# Mutating an antibody against a Methylobacterium YcfA family protein

The surface this antibody covered on its target, a YcfA family protein from Methylobacterium, was a set of β-strands flanked by one face of a helix and a proline-containing loop. It mixed exposed hydrophobic side chains with arginines and lysines. All structures and binding changes described here were predicted by a computational model, not observed in experiments.

The target sequence: MAPKQRSRKTRDVLSMLAKDGWFVARKGPGDHVQYKHPTKPGKVTVDGGASEIPTGTLHNIYRQAGWEW

The starting antibody Fv: VH: QVQLVQSGAEVKKPGASVKVSCRASGYTFTSYGISWVRQAPGQGLEWMGWIFPASGITDYSQKLQGRVTMTTDTSTNTVYMELRTLQSDDTAVYYCARLERVKDYYITALSMDVWGQGTTVTVSS VL: DVVMTQSPLSLPVTLGQPASISCRSSQSLLLYDVDIGVNWFQQGPGQSPRRLIYKVSSRSSGVPDRFSGSGSGTDFTLKISRVEAEDVGVYYCMQYLFAPYTFGGGTKVEIK

Modelled complex:
């Protein structure tokens, strides 16, 4: 089956993070929020003030979360 | 049923280290994180950090970074918290607490649902 | 760091009467229109804390329904609809959304 289209909506990305077990950990600069995971190293950072995420930033979030692009 | 049992009271001199244990029972040890919180005499509660036993991943309070180490032994369902270079203001009751993953809509956070009985650490010259 | 300010510090109450404890955060804990990040704990004399409320308003298992939590953003409240003798102790709010996780200073509830 063809890959699903990636949503750029912040709300959808947050749902995917929560489903994958990422929890809110620290407040970053500005409206950025840092997420941590019980078994995955590193962190994921999301801009809390934006309703949509630019494609380049979305790619970085996928990489940080360990999701296939 | 879920229980966290901590090691006994400790008396230490300044400059020493202390290692407090927290043994878990009544649940799958590797499915939950453990947080450490301390309470100085007559004072409120202060978060120290957490550890996830399955991965060994930790996060420490900035105040204690460099002096605290948390480790696990999954063969005994035990978490350890070591605090080094003790000073008199480290005198406190030290608690371990289990981290329950709680979710609302698309936000997940870690809530301390079950606490150990506490371990008194006294640092005096 | 998020500062949690509780009031009152001491709360003498008559048995059977309501009690209300306020907790205010120095920063909004509303994240994407979700308020999840406040716990309330009870600590009896000589005891470890016990979680009463998580996610602002959800009661933990075994906690009587006379306890309720409410609030949003920066202002949060724990209410006891009818205080019983077993309710004495120190109550703490805690924000657990942004590390370092921080507690209020505590409210001592006692029967007068």
């Amino acid at each position: 089956m063809a890959p699903k289209q990636r949503s750029r909506k912040t709300r959808d990305v947050l749902s995917m993070l929560a489903k994958d077990g990422w929890f809110v950990a620290r407040k970053g600069p500005g409206d950025h929020v840092q997420y941590k995971h019980p078994t995955k190293p590193g962190k994921v950072t999301v801009d809390g003030g934006a309703s949509e995420i630019p494609t380049g930033t979305l790619h970085n979030i996928y990489r940080q979360a360990g999701w296939e692009w | 049923q879920v229980q966290l049992v901590q090691s006994g009271a400790e008396v230490k001199k300044p400059g020493a280290s202390v290692k407090v244990s927290c043994r878990a029972s009544g649940y799958t040890f590797t499915s939950y994180g453990i947080s450490w919180v301390r309470q100085a005499p007559g004072q409120g509660l202060e978060w120290m950090g957490w550890i996830f036993p399955a991965s060994g991943i930790t996060d420490y309070s900035q105040k204690l970074q460099g002096r605290v180490t948390m480790t696990t032994d999954t063969s005994t369902n035990t978490v350890y918290m070591e605090l080094r270079t003790l000073q008199s203001d480290d005198t406190a009751v030290y608690y371990c607490a289990r981290l329950e993953r709680v979710k609302d809509y698309y936000i997940t956070a870690l809530s301390m649902d079950v606490w150990g009985q506490g371990t008194t650490v006294t640092v005096s010259s | 760091d998020v500062v949690m300010t509780q009031s009152p510090l001491s709360l003498p109450v008559t048995l059977g009467q309501p009690a209300s404890i306020s907790c205010r955060s120095s920063q909004s804990l509303l994240l994407y229109d979700v308020d999840i990040g406040v716990n309330w704990f009870q600590q009896g004399p000589g005891q470890s804390p016990r979680r009463l409320i998580y996610k602002v308003s959800s009661r933990s298992s075994g906690v009587p329904d006379r306890f309720s939590g409410s609030g949003s953003g920066t202002d949060f409240t724990l209410k006891i609809s009818r205080v019983e003798a077993e309710d004495v102790g120190v109550y703490y709010c805690m924000q657990y959304l942004f590390a370092p996780y921080t507690f209020g200073g505590g409210t001592k509830v006692e029967i007068k």

Numbering runs sequentially along each chain, without an antibody numbering scheme. Binder residues carry a VH or VL label, and unlabelled residues belong to the target.

At the start, VH Trp50, VH Phe52, VH Thr108 and VH Leu110 surrounded Phe23, while VH Tyr106 lay along the helix. The backbones of VH Thr108 and VL Ala99 hydrogen-bonded to those of Val24 and Ala25, respectively. Each variant was built on the best design so far, called the reference, and compared with it.

## 1. VL Y32T

With VL Y32T, predicted target engagement was comparable to the reference. In CDR-L1, threonine touched Leu14 and Gly48 just as tyrosine had, suggesting that these contacts did not require a ring. The mutation was not kept.

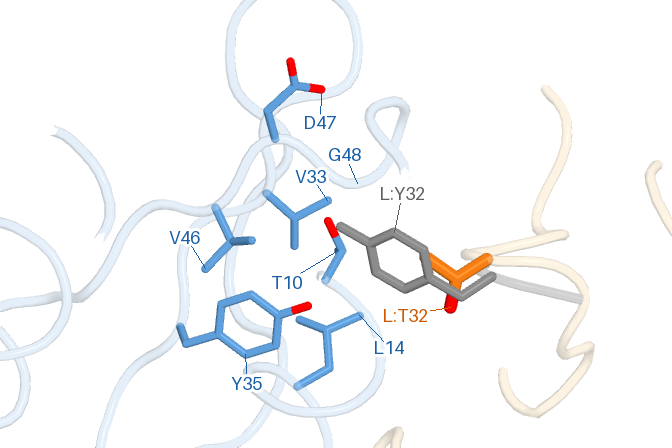
VL Y32T near Leu14, Tyr35 and Gly48, with the old side chain in gray, the new one in orange and target residues in blue. The close-ups each come from a single predicted structure, whose polar contacts are dashed; the description keeps to bonds found in a majority of the models.

## 2. VH D59E/Y106K and VL Y32M

Relative to the reference, VH D59E/Y106K with VL Y32M was predicted to bind worse. VH Glu59 preserved the aspartate's salt bridge to Arg26 and also reached Lys36, and VL Met32 retained the tyrosine's contacts. VH Lys106 stayed against Leu14 and Ser15 but lost Arg11. Charge repulsion near that arginine was a plausible cause, though no mutation was isolated. The set was dropped.

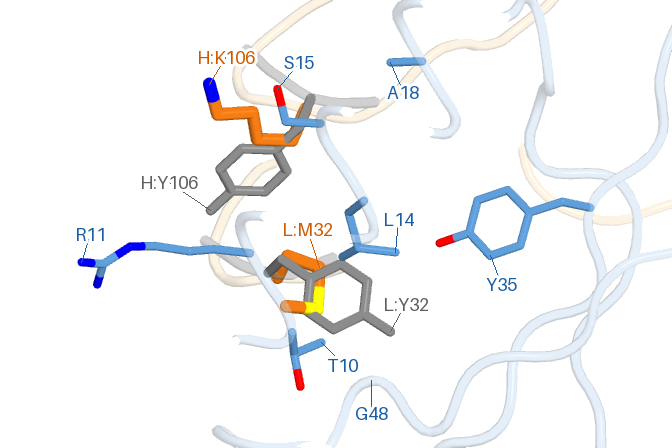
VH Y106K and VL Y32M near Arg11, Leu14, Ser15 and Gly48.

## 3. VL Y32L

According to the prediction, VL Y32L bound about as well as the reference. Leucine held on to Leu14 but not Gly48, while nearby VL contacts were reshuffled. The position again seemed tolerant, and tyrosine stayed.

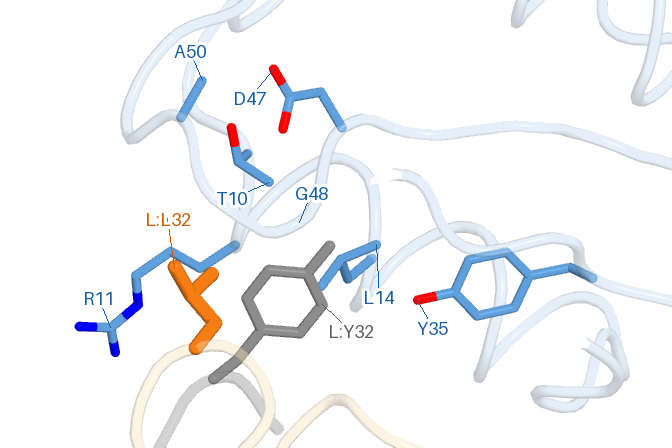
VL Y32L near Leu14, Tyr35 and Gly48.

## 4. VH I57W

The model suggested that VH I57W hindered recognition of the target. In CDR-H2, isoleucine had rested against Thr39, whereas tryptophan met Lys36 instead. Despite new contacts from VH Ala54 and VH Arg101, the large ring may have fitted poorly beside the target's loop. It was discarded.

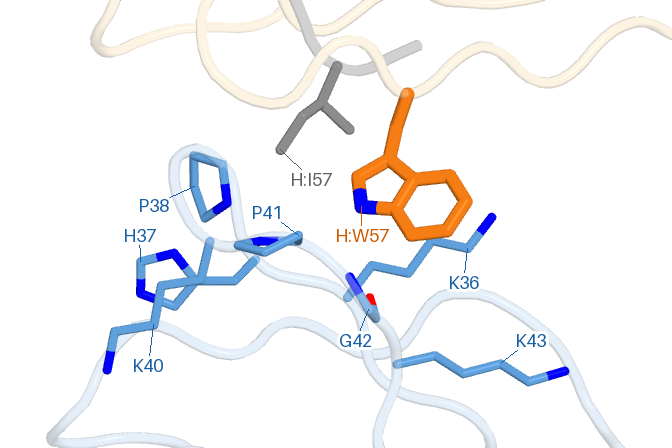
VH I57W near Lys36, Pro38, Lys40 and Pro41.

## 5. VH F52S

Taking on VH F52S resulted in a predicted loss of binding. The CDR-H2 phenylalanine had touched both Phe23 and Pro38. Serine stayed against Pro38 and hydrogen-bonded to its backbone, but no longer reached Phe23. That bond apparently could not replace the aromatic packing, so phenylalanine remained.

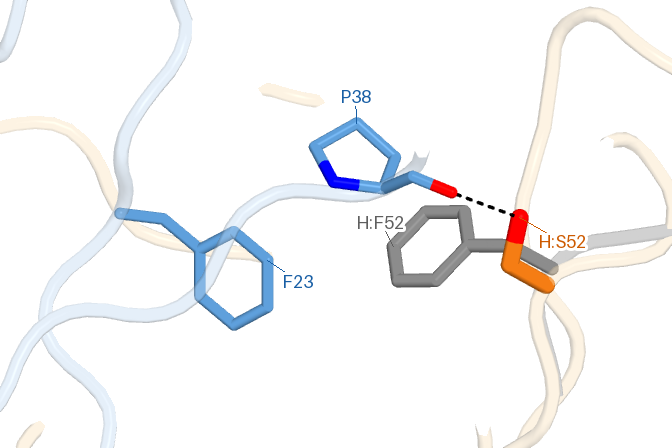
VH F52S beside Phe23 and Pro38.

## 6. VL F98W

Next came VL F98W, which was predicted to help binding. In CDR-L3, tryptophan preserved phenylalanine's contacts with Val24, Arg26 and Lys27 and extended to Val33. Hydrogen bonds also appeared from VL Gln27 to Lys27 and from VL Tyr32 to Tyr35. The broader ring probably covered the valines and the nonpolar stems of the basic residues more fully. This variant became the reference.

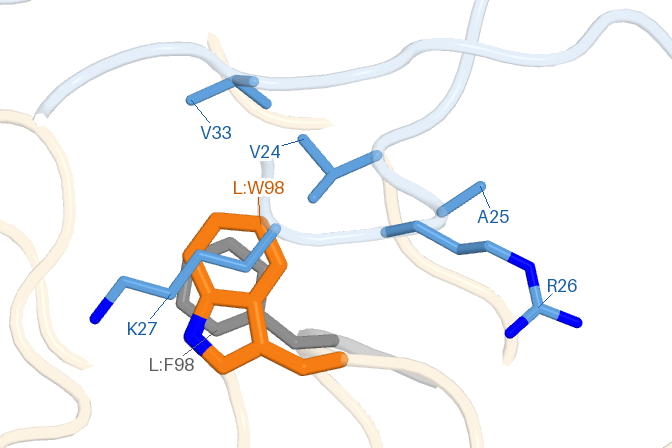
VL F98W near Val24, Arg26, Lys27 and Val33.

## 7. VH D59Y

With VH D59Y, predicted engagement fell below the reference. The aspartate's salt bridge to Arg26 became a hydrogen bond, and VH Ile57 lost touch with Thr39 and Lys40. Removing the charge that paired with Arg26, adding bulk, or both may have been responsible. Aspartate stayed.

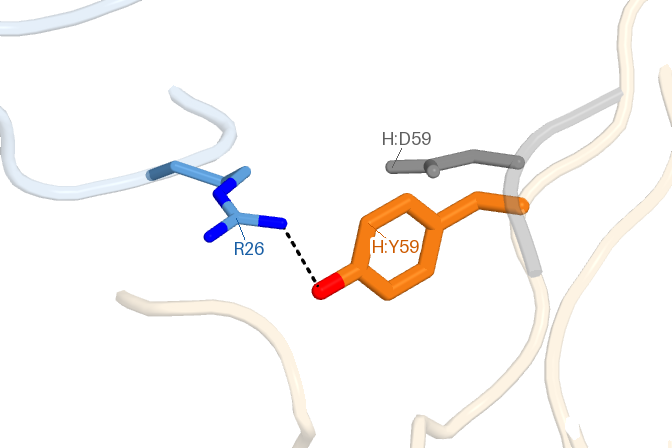
VH D59Y beside Arg26.

## 8. VL A99E

Compared with the reference, VL A99E was predicted to bind better. Alanine in CDR-L3 had simply leaned against Arg26. Glutamate formed a salt bridge with it and nestled against Ala25, preserving the backbone hydrogen bond there. Meanwhile, VH Asp59 gained a salt bridge to Lys36. Extra negative charge seemed to suit this basic patch, even though some VL contacts with Val24 and Lys27 faded. The mutation was carried forward.

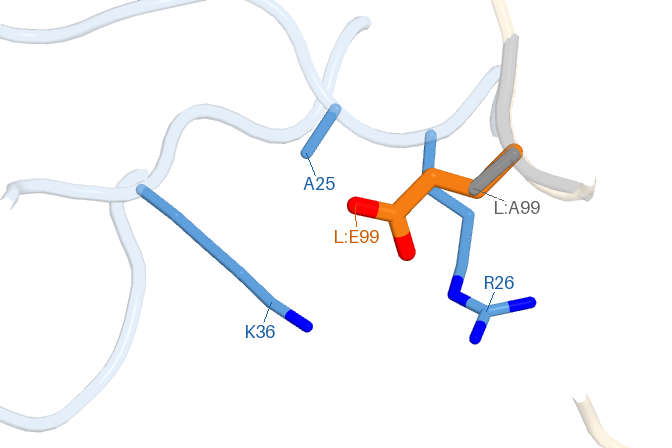
VL A99E near Ala25, Arg26 and Lys36.

## 9. VH R101M

The prediction had VH R101M binding much like the reference. In CDR-H3, arginine had touched Pro38, and methionine added Phe23. That extra hydrophobic contact was apparently too little to matter alone, and the reference stood.

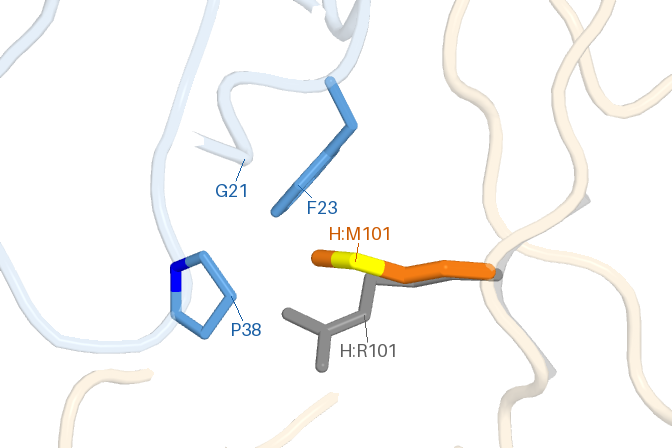
VH R101M near Gly21, Phe23 and Pro38.

## 10. VH D59S

In the model, VH D59S had little effect on recognition. Serine replaced the salt bridge to Lys36 with a hydrogen bond, while VL Glu99 picked up a salt bridge to that lysine. The glutamate, absent when tyrosine was tried here, may have made this charge dispensable, and serine added no bulk. The mutation was not adopted.

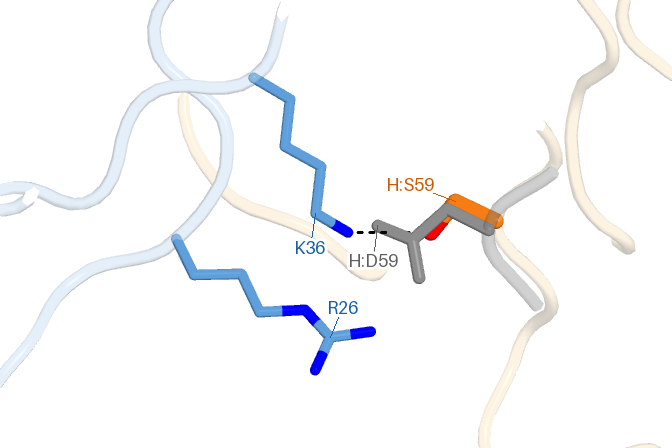
VH D59S near Arg26 and Lys36.

## 11. VL D33G

Introducing VL D33G produced no real change in predicted binding. Neither residue made a lasting target contact from this CDR-L1 position, which probably explains the result. Aspartate was retained.

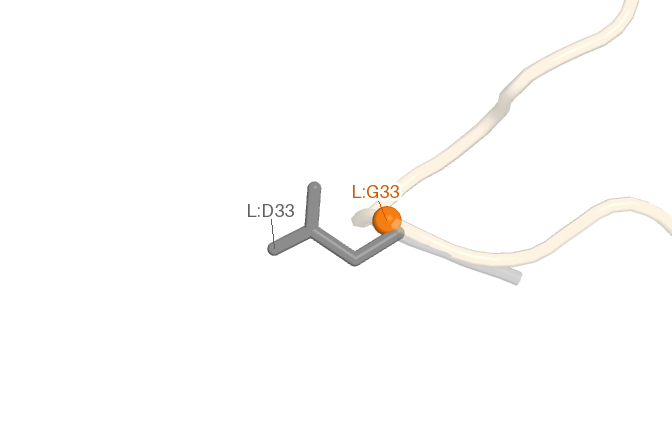
VL D33G, with no target residue close enough to be drawn.

## 12. VH S55F

Then came VH S55F, which left predicted binding about where it was. Phenylalanine kept the CDR-H2 contact with Thr39 but gave up serine's hydrogen bond to the Pro38 backbone. That bond may have been worth little, or the larger surface may have compensated. Serine stayed.

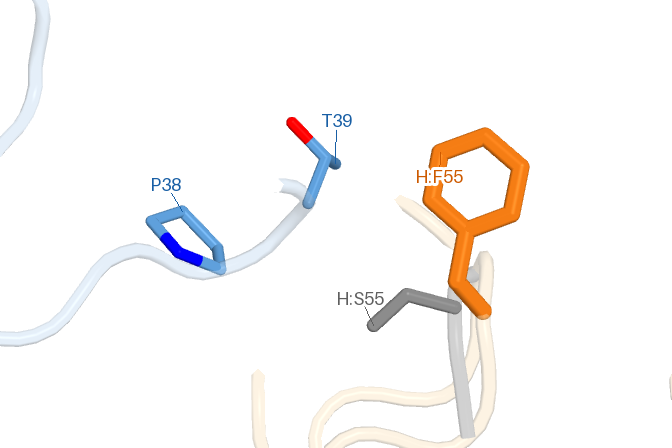
VH S55F beside Pro38 and Thr39.

## 13. VH R101M/K103Q/T108I

With VH R101M/K103Q/T108I, predicted engagement improved over the reference. VH Met101 again added Phe23 to its Pro38 contact, and VH Gln103 only grazed Ala18, as lysine had. VH Ile108 kept threonine's contact with Phe23 and its backbone bond to Val24, while also reaching Ala18 and Gly21.

Isoleucine branches like threonine but is larger and nonpolar, so it plausibly filled the space between helix and strand better. VH R101M alone had been neutral, but the other mutations were never tested separately, so the credit belonged to the set. All three were carried forward.

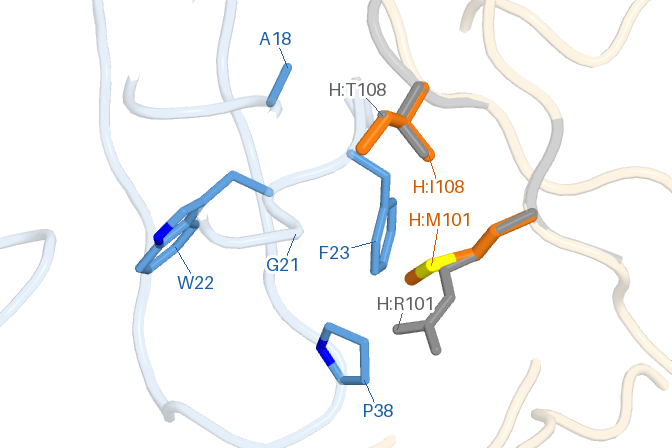
VH T108I and VH R101M near Ala18, Gly21, Phe23 and Pro38.

## 14. VH Y105S

Relative to the reference, VH Y105S was expected to bind about the same. This CDR-H3 tyrosine had only brushed Arg11, and serine made no persistent contact, so there was seemingly little to lose. The reference was unchanged.

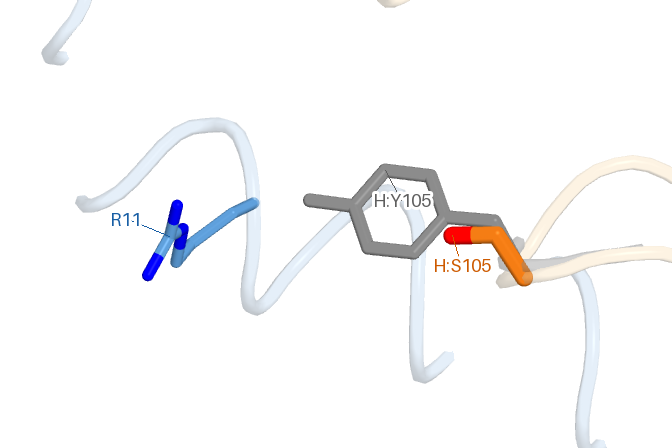
VH Y105S near Arg11.

## 15. VH F52P and VL Y32N/L97Q

According to the prediction, VH F52P with VL Y32N/L97Q bound far worse than the reference. VH Pro52 touched Pro38 but lost Phe23, and neighbouring VH Ser55 let go of the target's loop. VL Asn32 lacked the tyrosine's hydrogen bond to Tyr35 and only skimmed Leu14 and Gly48. VL Gln97, like leucine, was marginal to Val24 and Ala25.

Losing the Phe23 contact echoed VH F52S, and proline may also have distorted CDR-H2, but the combination left the blame uncertain. None of it was kept.

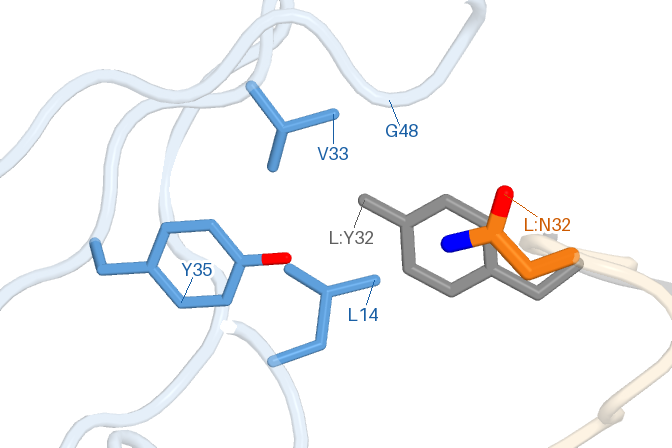
VL Y32N near Leu14, Tyr35 and Gly48.

## 16. VH F52W

The model suggested that VH F52W made little difference to recognition. Tryptophan spanned Phe23 and Pro38 as phenylalanine had. Alongside the serine and proline results, this implied that reaching both mattered, while further size added nothing. Phenylalanine remained.

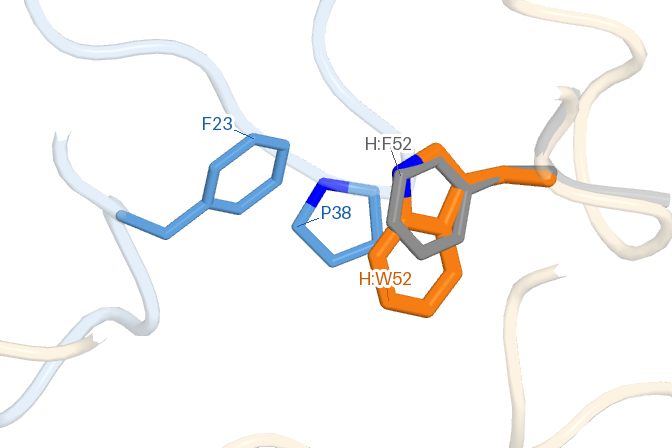
VH F52W beside Phe23 and Pro38.

## 17. VH L110P

Adopting VH L110P brought no clear change in predicted binding. Proline maintained leucine's contact with Phe23, so a compact nonpolar residue seemed sufficient at this CDR-H3 position. The mutation was not retained.

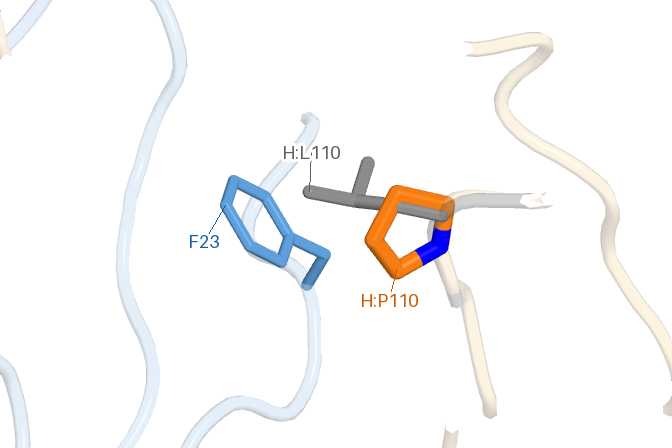
VH L110P beside Phe23.

## The resulting design

The best design was variant 13, carrying VH R101M/K103Q/T108I and VL F98W/A99E. It was predicted to bind far better than the starting antibody, and its interface was modelled with confidence.

Its sequence: VH: QVQLVQSGAEVKKPGASVKVSCRASGYTFTSYGISWVRQAPGQGLEWMGWIFPASGITDYSQKLQGRVTMTTDTSTNTVYMELRTLQSDDTAVYYCARLEMVQDYYIIALSMDVWGQGTTVTVSS VL: DVVMTQSPLSLPVTLGQPASISCRSSQSLLLYDVDIGVNWFQQGPGQSPRRLIYKVSSRSSGVPDRFSGSGSGTDFTLKISRVEAEDVGVYYCMQYLWEPYTFGGGTKVEIK

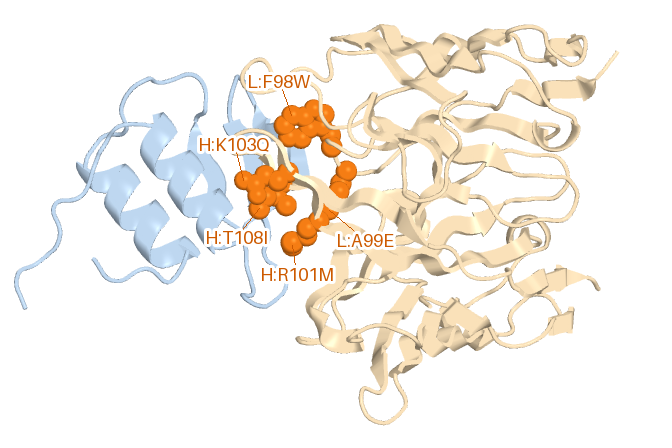
The final complex, with the target in pale blue, the binder in pale orange and side chains that differ from the start as orange spheres.

## What this target wants

The predictions favored a hydrophobic surround for Phe23. That meant an aromatic residue at VH 52 that also reached Pro38, supported by VH Trp50, VH Met101, VH Ile108 and a nonpolar residue at VH 110. Along the strand, the best design preserved backbone hydrogen bonds to Val24 and Ala25, and a tryptophan at VL 98 extended coverage to Val33.

Near Arg26 and Lys36, the predictions favored acidic side chains, particularly glutamate at VL 99. The exact pairing was less certain, since its salt bridge to Arg26 was not evident in the final model. With that glutamate present, VH 59 accepted either aspartate or serine. VL 32, VL 33, VH 55 and VH 105 tolerated the single mutations tried.

The predictions argued against bulky aromatics at VH 57 and VH 59, and against small residues at VH 52. More tentatively, they argued against replacing VH Tyr106 with a positive charge beside Arg11.